Scientist: How does a small protein grip a surface that mixes exposed greasy side chains, charges and loop backbone that still needs hydrogen-bond partners? That is the problem on this pyridoxamine 5'-phosphate oxidase family protein from the Terrabacteria group.

The target: MRDGSEPATVVREILDATQYMVIGTADASGRPWANPVYFTAHEYRELQWVSRPGTRHSENIAVRPEISVVVFDSHVVPGSGQAVYMEATATEMTDSPDFERTLERFNYGRYAEPAEHDLSVFAAESVRAPAALRLYRAVVSQHYILRSDIDVRMPVDL

The starting minibinder, with 64 residues: MKLSKKLKRILDEQARILAFVNGGGYDENDPEKLISEITFILETFIFSPENKKELEDKLAELQS

Predicted complex (target, then binder):
Amino acid sequence: MRDGSEPATVVREILDATQYMVIGTADASGRPWANPVYFTAHEYRELQWVSRPGTRHSENIAVRPEISVVVFDSHVVPGSGQAVYMEATATEMTDSPDFERTLERFNYGRYAEPAEHDLSVFAAESVRAPAALRLYRAVVSQHYILRSDIDVRMPVDL
Amino acid sequence: MKLSKKLKRILDEQARILAFVNGGGYDENDPEKLISEITFILETFIFSPENKKELEDKLAELQS
């Protein structure tokens, strides 16, 4: 790191600055799928998002909970790119005893007081059965970043 | 302009959170899509009383 930035600091800065992540999932046969979602991150290790359970990525998670995640800024100047890569395990939270805590982390993950920023929060009944939307959580097992001088992913311990 | 600056900010925030959930978003020049979007977000999110009133007043205007 010629600029002095610690890898963990780079991970935190990218996750704090970025509102969408790309998740990679696979079906039971291993056929891959990738899609974006709006997310929040609690302590940079627990990711939260909302999706319909009938989407391809949600159906993949139901049969294969291991996912990959990439977060990056697609508008950087050439040669200055960085990304956070993550290995994680995803769960639909509908029947989890952790549902309420996960929803709180999602609703307040960007701002402690959303109303002060004209923001709203999801109602609990709108993100569990029988509503159309569901709450998801992924627990990150490993973070990586690119090395600044070569195209190699470097593990980062948080 | 059909939408106030505050109402556009409210709708833009909800559209950002829902961007890849329902193909959603709003079109200030399409009253039917506006009605649909405002109805959906009122059912889905909890708003401050002031912001809820803004949305409800606009919905009533569009449906009159």
């Amino acid at each position: 790191m010629r600029d002095g930035s610690e890898p963990a600091t780079v991970v935190r800065e990218i996750l704090d600055a970025t509102q969408y992540m790309v998740i990679g999932t696979a079906d039971a046969s291993g056929r891959p799928w990738a899609n974006p979602v709006y997310f929040t991150a609690h302590e940079y290790r627990e990711l939260q998002w909302v999706s319909r359970p009938g989407t391809r990525h949600s159906e993949n998670i139901a049969v294969r909970p291991e996912i990959s995640v990439v977060v990056f800024d697609s508008h950087v100047v050439p040669g200055s790119g960085q990304a956070v890569y993550m290995e994680a395990t995803a769960t639909e939270m509908t029947d989890s005893p952790d549902f309420e805590r996960t929803l709180e982390r999602f609703n307040y993950g960007r701002y402690a007081e959303p109303a002060e920023h004209d923001l709203s929060v999801f109602a609990a009944e709108s993100v569990r059965a029988p509503a159309a939307l569901r709450l998801y959580r992924a627990v990150v097992s490993q973070h990586y970043i690119l090395r600044s001088d070569i195209d190699v992913r470097m593990p980062v311990d948080l | 302009m059909k939408l106030s600056k505050k109402l556009k900010r409210i709708l833009d925030e909800q559209a950002r959170i829902l961007a890849f959930v329902n193909g959603g978003g709003y079109d200030e020049n399409d009253p039917e899509k506006l009605i649909s979007e405002i109805t959906f977000i009122l059912e889905t999110f909890i708003f401050s009383p002031e912001n809820k009133k803004e949305l409800e007043d606009k919905l009533a205007e569009l449906q009159s």

Colleague: Every structure and outcome here is a computer prediction, not a measurement. The binder's first helix and the loop after it lie against target Q19, Y20, P36, Y38 and R52. That helix also meets the target loop from D118 to A123, as do binder T44 to F47. Each design is compared with the best design so far, on which it is built.

Scientist: Do I17V, E37F and S48A strengthen or weaken the complex?

Colleague: They strengthen it in the prediction, and all carry forward. In the first helix, V17 touches target Y38 and F122 as isoleucine did. Positions 37 and 48 make no lasting contact. Binder Q14 trades the target's S120 side chain for the backbone of D118 and S120, so the smaller valine may let the helix settle differently, though no mutation is isolated.

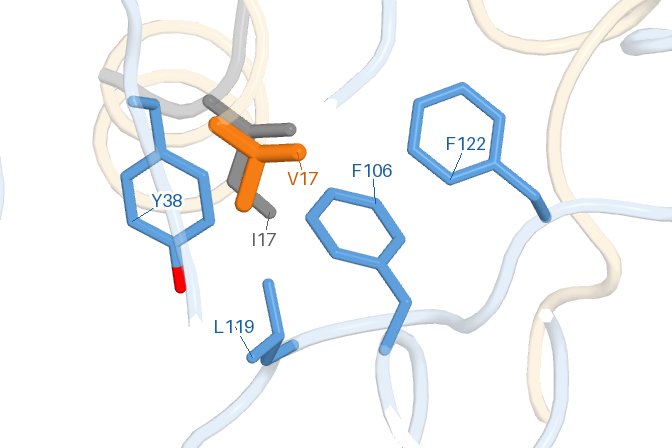
I17V near target Y38, L119 and F122, with the old side chain gray, the new one orange and target residues blue. Only one of the repeated predictions is pictured each time, with dashes for its possible hydrogen bonds; the discussion ignores those that don't recur across predictions.

Scientist: True or false: Q14N, N22L and F45Y make a weaker binder.

Colleague: True, it is predicted to be weaker, so they are dropped. N14 keeps its hydrogen bonds, loop residue L22 adds packing against target R52, and Y45 still covers target S120 to F122. The added hydroxyl may be costly to bury, but the contacts offer no clear explanation.

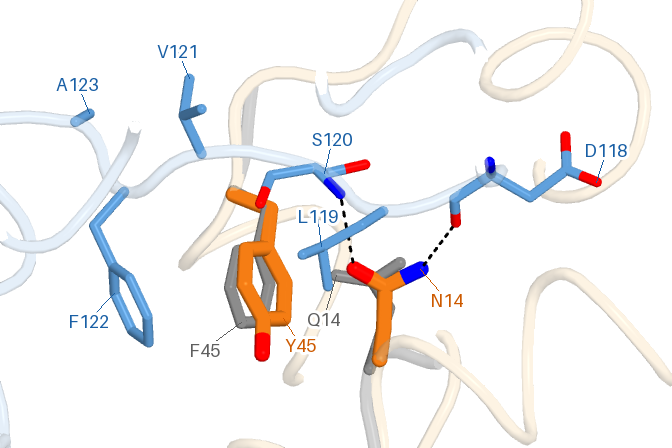
F45Y and Q14N beside target residues D118 to A123.

Scientist: Are L18M and T44N something I'd regret ordering?

Colleague: Probably; predicted binding gets much worse. M18 still meets target F122. At the end of the second helix, N44 gains a hydrogen bond to target S126 but loses threonine's packing on F122, which binder V17 also leaves. Extra polar bonding seems a poor exchange for covering that ring.

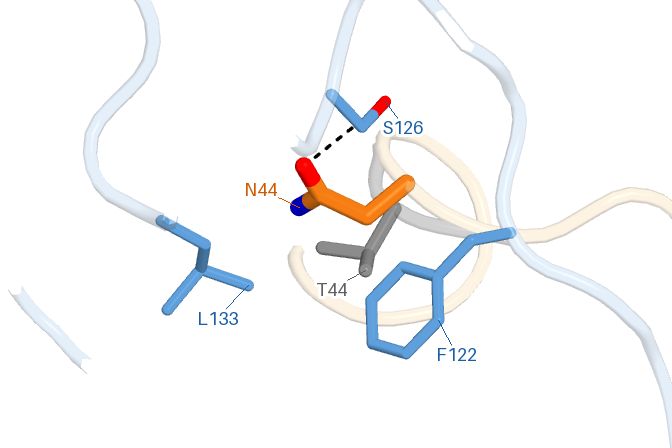
T44N with target F122, S126 and L133.

Scientist: What do V17L and N22I do to the complex?

Colleague: Predicted binding hardly changes, so the best design so far stays. L17 keeps target Y38 but loses F122. I22 gives up a backbone hydrogen bond to target R52, and binder V21 picks one up. Binder K6 loses its salt bridge to target D118 while E13 bonds to target Y111, so gains and losses may cancel.

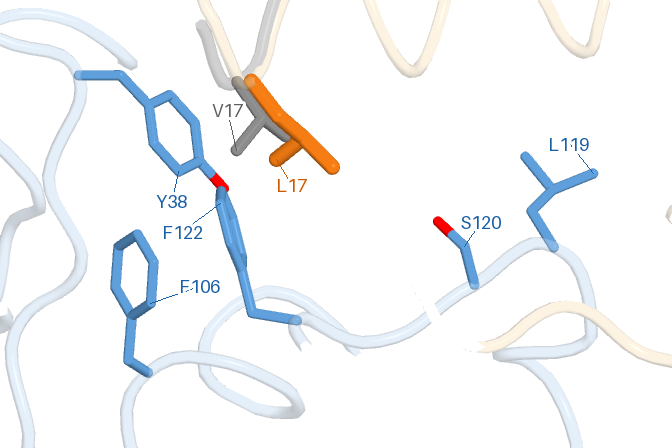
V17L among target Y38, F106, L119 and F122.

Scientist: True or false: F20Y, T44P and F47V weaken binding.

Colleague: True, and heavily: no reliable complex is predicted. Binder F20 had rested on target Y20, P36 and V37, and binder F47 on target S120. T44 had a backbone hydrogen bond with target A123. Proline lacks an amide hydrogen and restricts the backbone, making it a plausible culprit, though it is not tested alone.

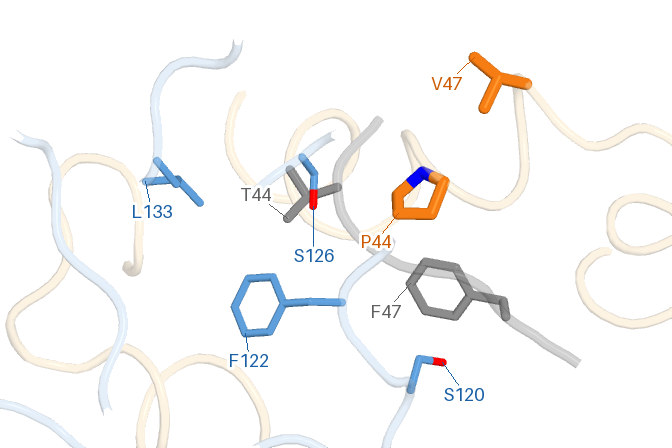
T44P and F47V overlaid on the earlier pose, near target S120, F122 and S126.

Scientist: Would I regret ordering A19S with F45I?

Colleague: Probably; predicted binding falls sharply, with no dependable pose. Both sit in binder loops, A19 against target Y20 and F45 across target S120 to F122. Serine puts a hydroxyl into a nonpolar contact, and branched isoleucine cannot copy a flat ring. Either could be responsible.

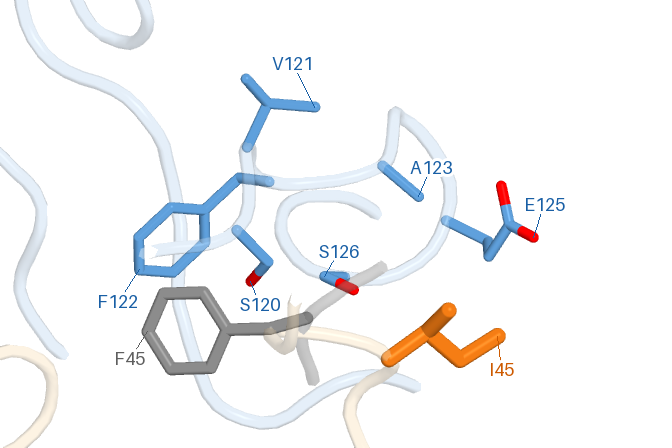
F45I beside target S120, V121, F122 and A123.

Scientist: Do V21I and N22D strengthen or weaken the complex?

Colleague: They strengthen the modelled complex, and both are kept. V21 only grazed target V50, R52 and L133, whereas the longer isoleucine rests against V50. D22 retains the backbone hydrogen bond to target R52. Its negative charge may suit that arginine, although no salt bridge appears.

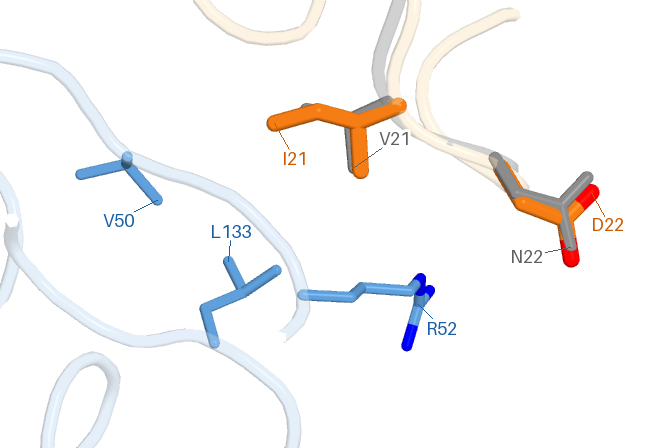
V21I and N22D with target V50, R52 and L133.

Scientist: True or false: E13D and V17I make a weaker binder.

Colleague: False; predicted binding barely shifts, and neither is adopted. The shorter D13 loses glutamate's packing on target D118 and L119, while I17 touches target Y38 and F122 as valine does. That suggests E13's packing is dispensable here, and that valine alone may not explain the earlier gain.

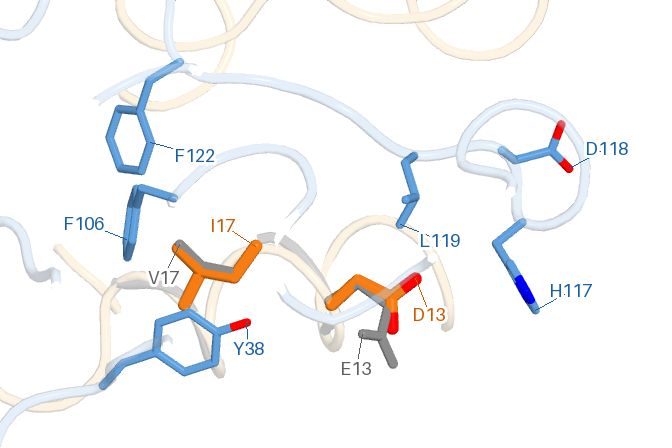
V17I and E13D near target Y38, D118, L119 and F122.

Scientist: Would D22W and F45D be a regrettable order?

Colleague: Probably; predicted binding is far worse, and the binder shifts position. W22 loses the bond to target R52. D45 abandons target S120 to F122 and merely brushes A123 and S126, while binder T44 loses its backbone bond with A123. A small charged group likely cannot replace a ring on this patch.

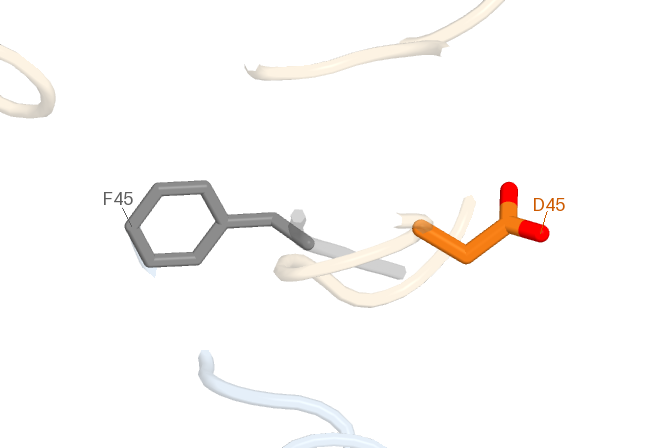
F45D, with the old binder laid onto the new pose and no target residue close enough to draw.

Scientist: Is the complex stronger or weaker with K6Y, E13D and F47E?

Colleague: Much weaker in the prediction, which finds no convincing pose. Y6 cannot form the salt bridge that K6, in the first helix, made to target D118. E47 replaces a ring on target S120 with a negative charge, which D118 may repel. E13D was tolerated earlier, so I suspect the other two.

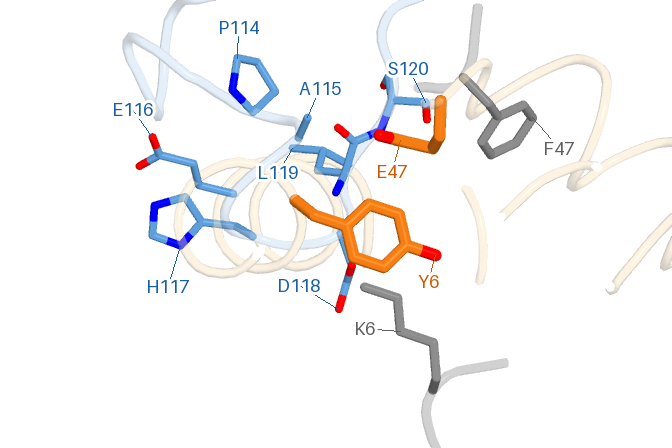
F47E and K6Y overlaid on the earlier pose, beside target residues P114 to S120.

Scientist: True or false: L3V and F47Q weaken binding.

Colleague: False, it becomes a stronger binder in the prediction, and both carry forward. Position 3, near the binder's N-terminus, has no stable contact either way. Q47 only skims target S120, where phenylalanine had packed. Binder Q14 now packs on S120 and R9 on target D118, so removing the ring may give the helix room.

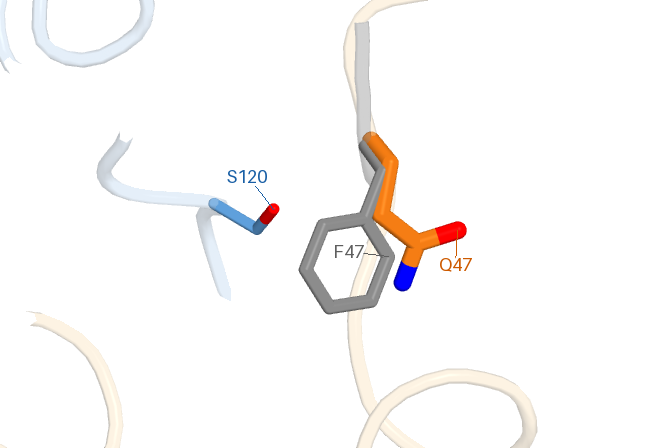
F47Q beside target S120.

Scientist: Would I regret E13N with F45I?

Colleague: Probably; the predicted loss is large, and no trustworthy pose remains. E13 had leaned on target L119, and F45 on target S120 to F122. Shortening residue 13 was tolerated with aspartate, whereas F45I has now accompanied a collapse twice. That points toward the missing ring without proving it.

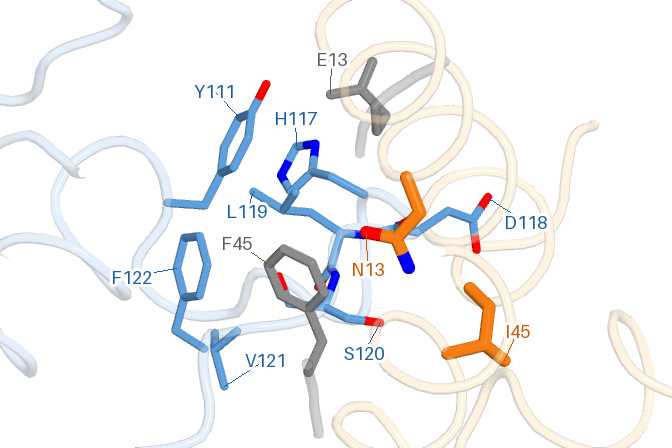
E13N and F45I overlaid on the earlier pose, near target residues H117 to F122.

Scientist: Do E13K, L18S and Q47L strengthen or weaken the complex?

Colleague: They weaken the predicted complex and are discarded. K13 leaves target L119 to pack on D118 and bond to the backbone of H117, while binder K6, I10 and N51 lose contacts with D118. S18 loses leucine's hold on target F122, and L47 still only skims target S120. Both the uncovered ring and the rearrangement around D118 could contribute.

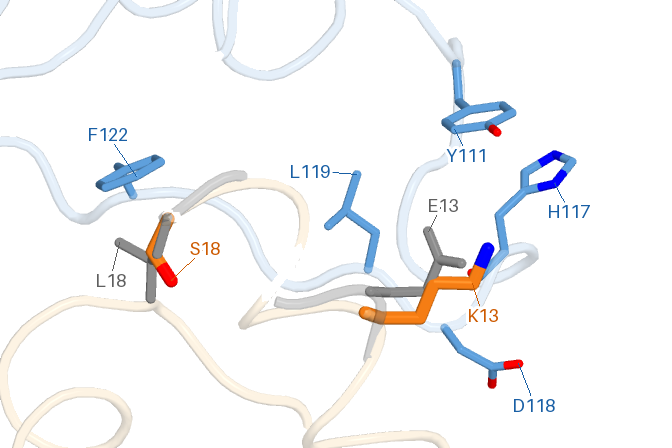
E13K and L18S near target H117, D118, L119 and F122.

Scientist: True or false: R9M, Q14L and A19K make a weaker binder.

Colleague: True, far weaker as modelled, with no credible pose. Methionine cannot replace R9's salt bridge to target D118, and leucine's side chain cannot make Q14's hydrogen bond to the target's S120 backbone. Lysine brings bulk and charge where alanine met target Y20. Their shares of the blame cannot be separated.

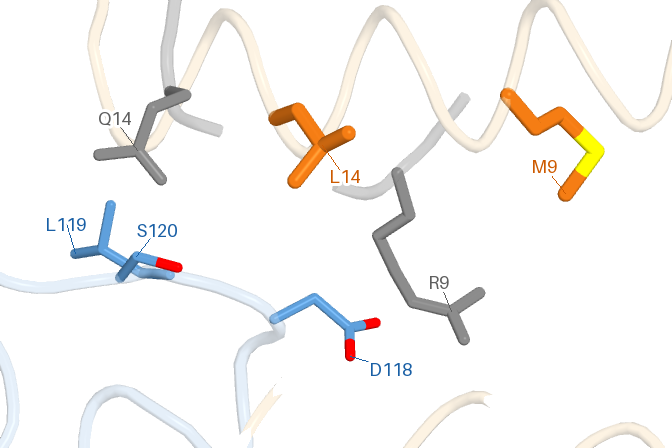
Q14L and R9M overlaid on the earlier pose, with target D118, L119 and S120.

Scientist: Are F20M, F45M and I46M something I'd regret ordering?

Colleague: Probably; expected binding drops steeply, and the pose becomes uncertain. Binder F20 had covered target Y20 and P36, and F45 target S120 to F122. I46 had packed on target A123 and paired its backbone with V121. Methionine is greasy but flexible, so these loops may need defined shapes as well.

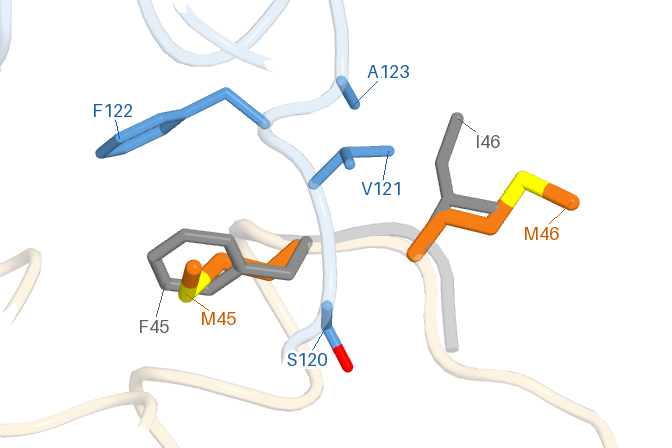
F45M and I46M overlaid on the earlier pose, along target residues S120 to A123.

Scientist: Which way do R9K, I10K and I21W move the complex?

Colleague: They greatly weaken it in the prediction, leaving no reliable pose. R9 and I10, neighbors in the first helix, had both lain against target D118. Lysines offer positive charge there but change the shape, and tryptophan may be too large for I21's place against target V50.

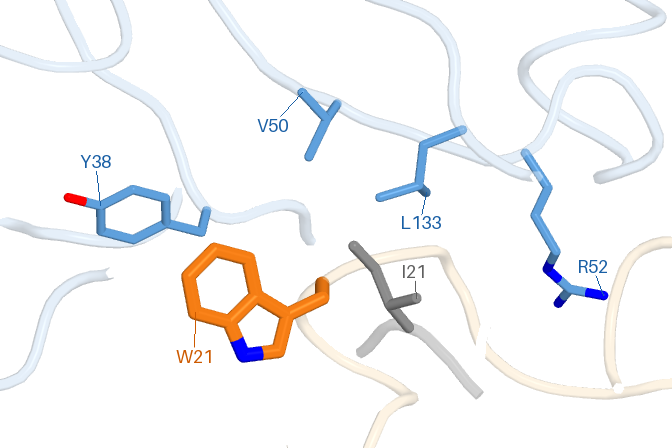
I21W with target Y38, V50, R52 and L133.

Scientist: True or false: E13Y and V17I weaken binding.

Colleague: True; predicted binding is much poorer, with no settled pose. E13 had touched target L119, and V17 target Y38, L119 and F122. Isoleucine was acceptable at 17 in earlier designs, so the likelier trouble is a bulky tyrosine crowding the target loop.

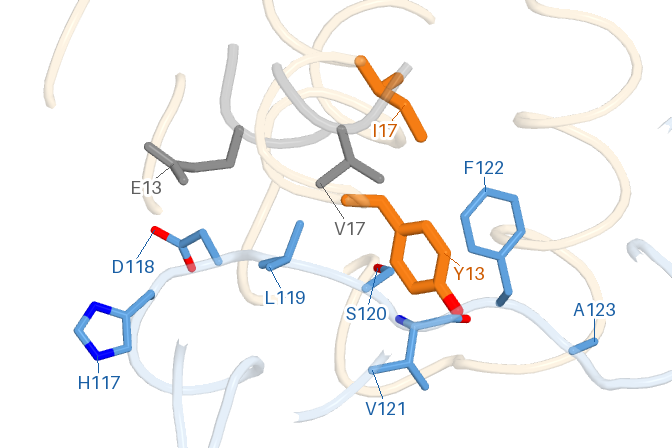
V17I and E13Y overlaid on the earlier pose, beside target residues H117 to A123.

Scientist: Would I regret ordering E13I with R16Q?

Colleague: Probably; predicted binding is far worse, and no pose is convincing. In the first helix, E13 had packed on target L119 and R16 on target Q19. Branched isoleucine may fit poorly, or glutamine may lack arginine's reach. This design cannot distinguish the two.

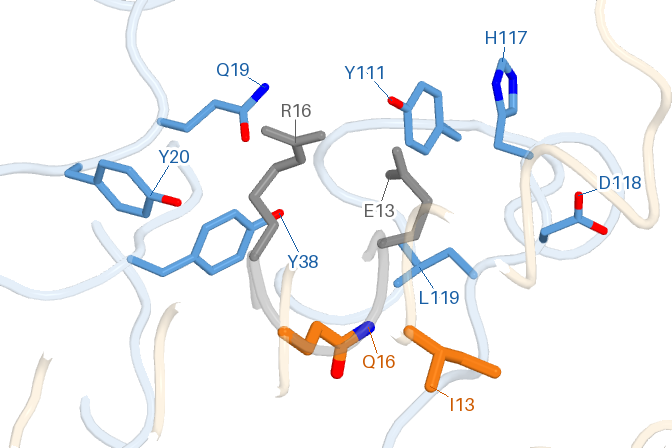
R16Q and E13I overlaid on the earlier pose, near target Q19, Y20, D118 and L119.

Scientist: Which design comes out best overall?

Colleague: The one combining L3V, I17V, V21I, N22D, E37F, F47Q and S48A. It is predicted to bind far better than the start, with a well-defined interface.

Its sequence: MKVSKKLKRILDEQARVLAFIDGGGYDENDPEKLISFITFILETFIQAPENKKELEDKLAELQS

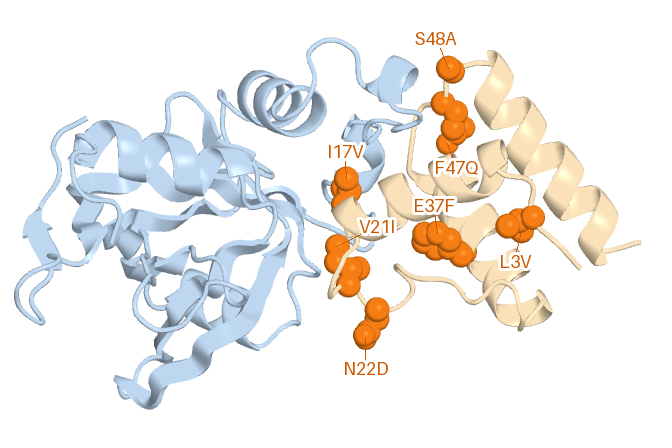
The whole final complex, with the target pale blue, the binder pale orange and side chains that differ from the start as orange spheres.

Scientist: So what does this target want from a binder?

Colleague: The predictions favor nonpolar cover around target F122, supplied by binder V17, L18, T44 and F45, with phenylalanine at 45. Binder T44 and I46 also pair their backbones with target A123 and V121. Target D118 is met by positive K6 and R9, packing from I10 and a hydrogen bond from N51, while binder Q14 bonds to the target's S120 backbone.

Across the site, they favor small A19 and aromatic F20 against target Y20, medium-sized I21 against target V50, and D22 beside target R52. An acidic residue suits binder position 13, and neutral glutamine suits 47.

They argue against losing the ring at 45, proline at 44, bulk at 13, tryptophan at 21 or 22, and removing positive charge near target D118. Because the mutations come in groups, each of these preferences is an inference.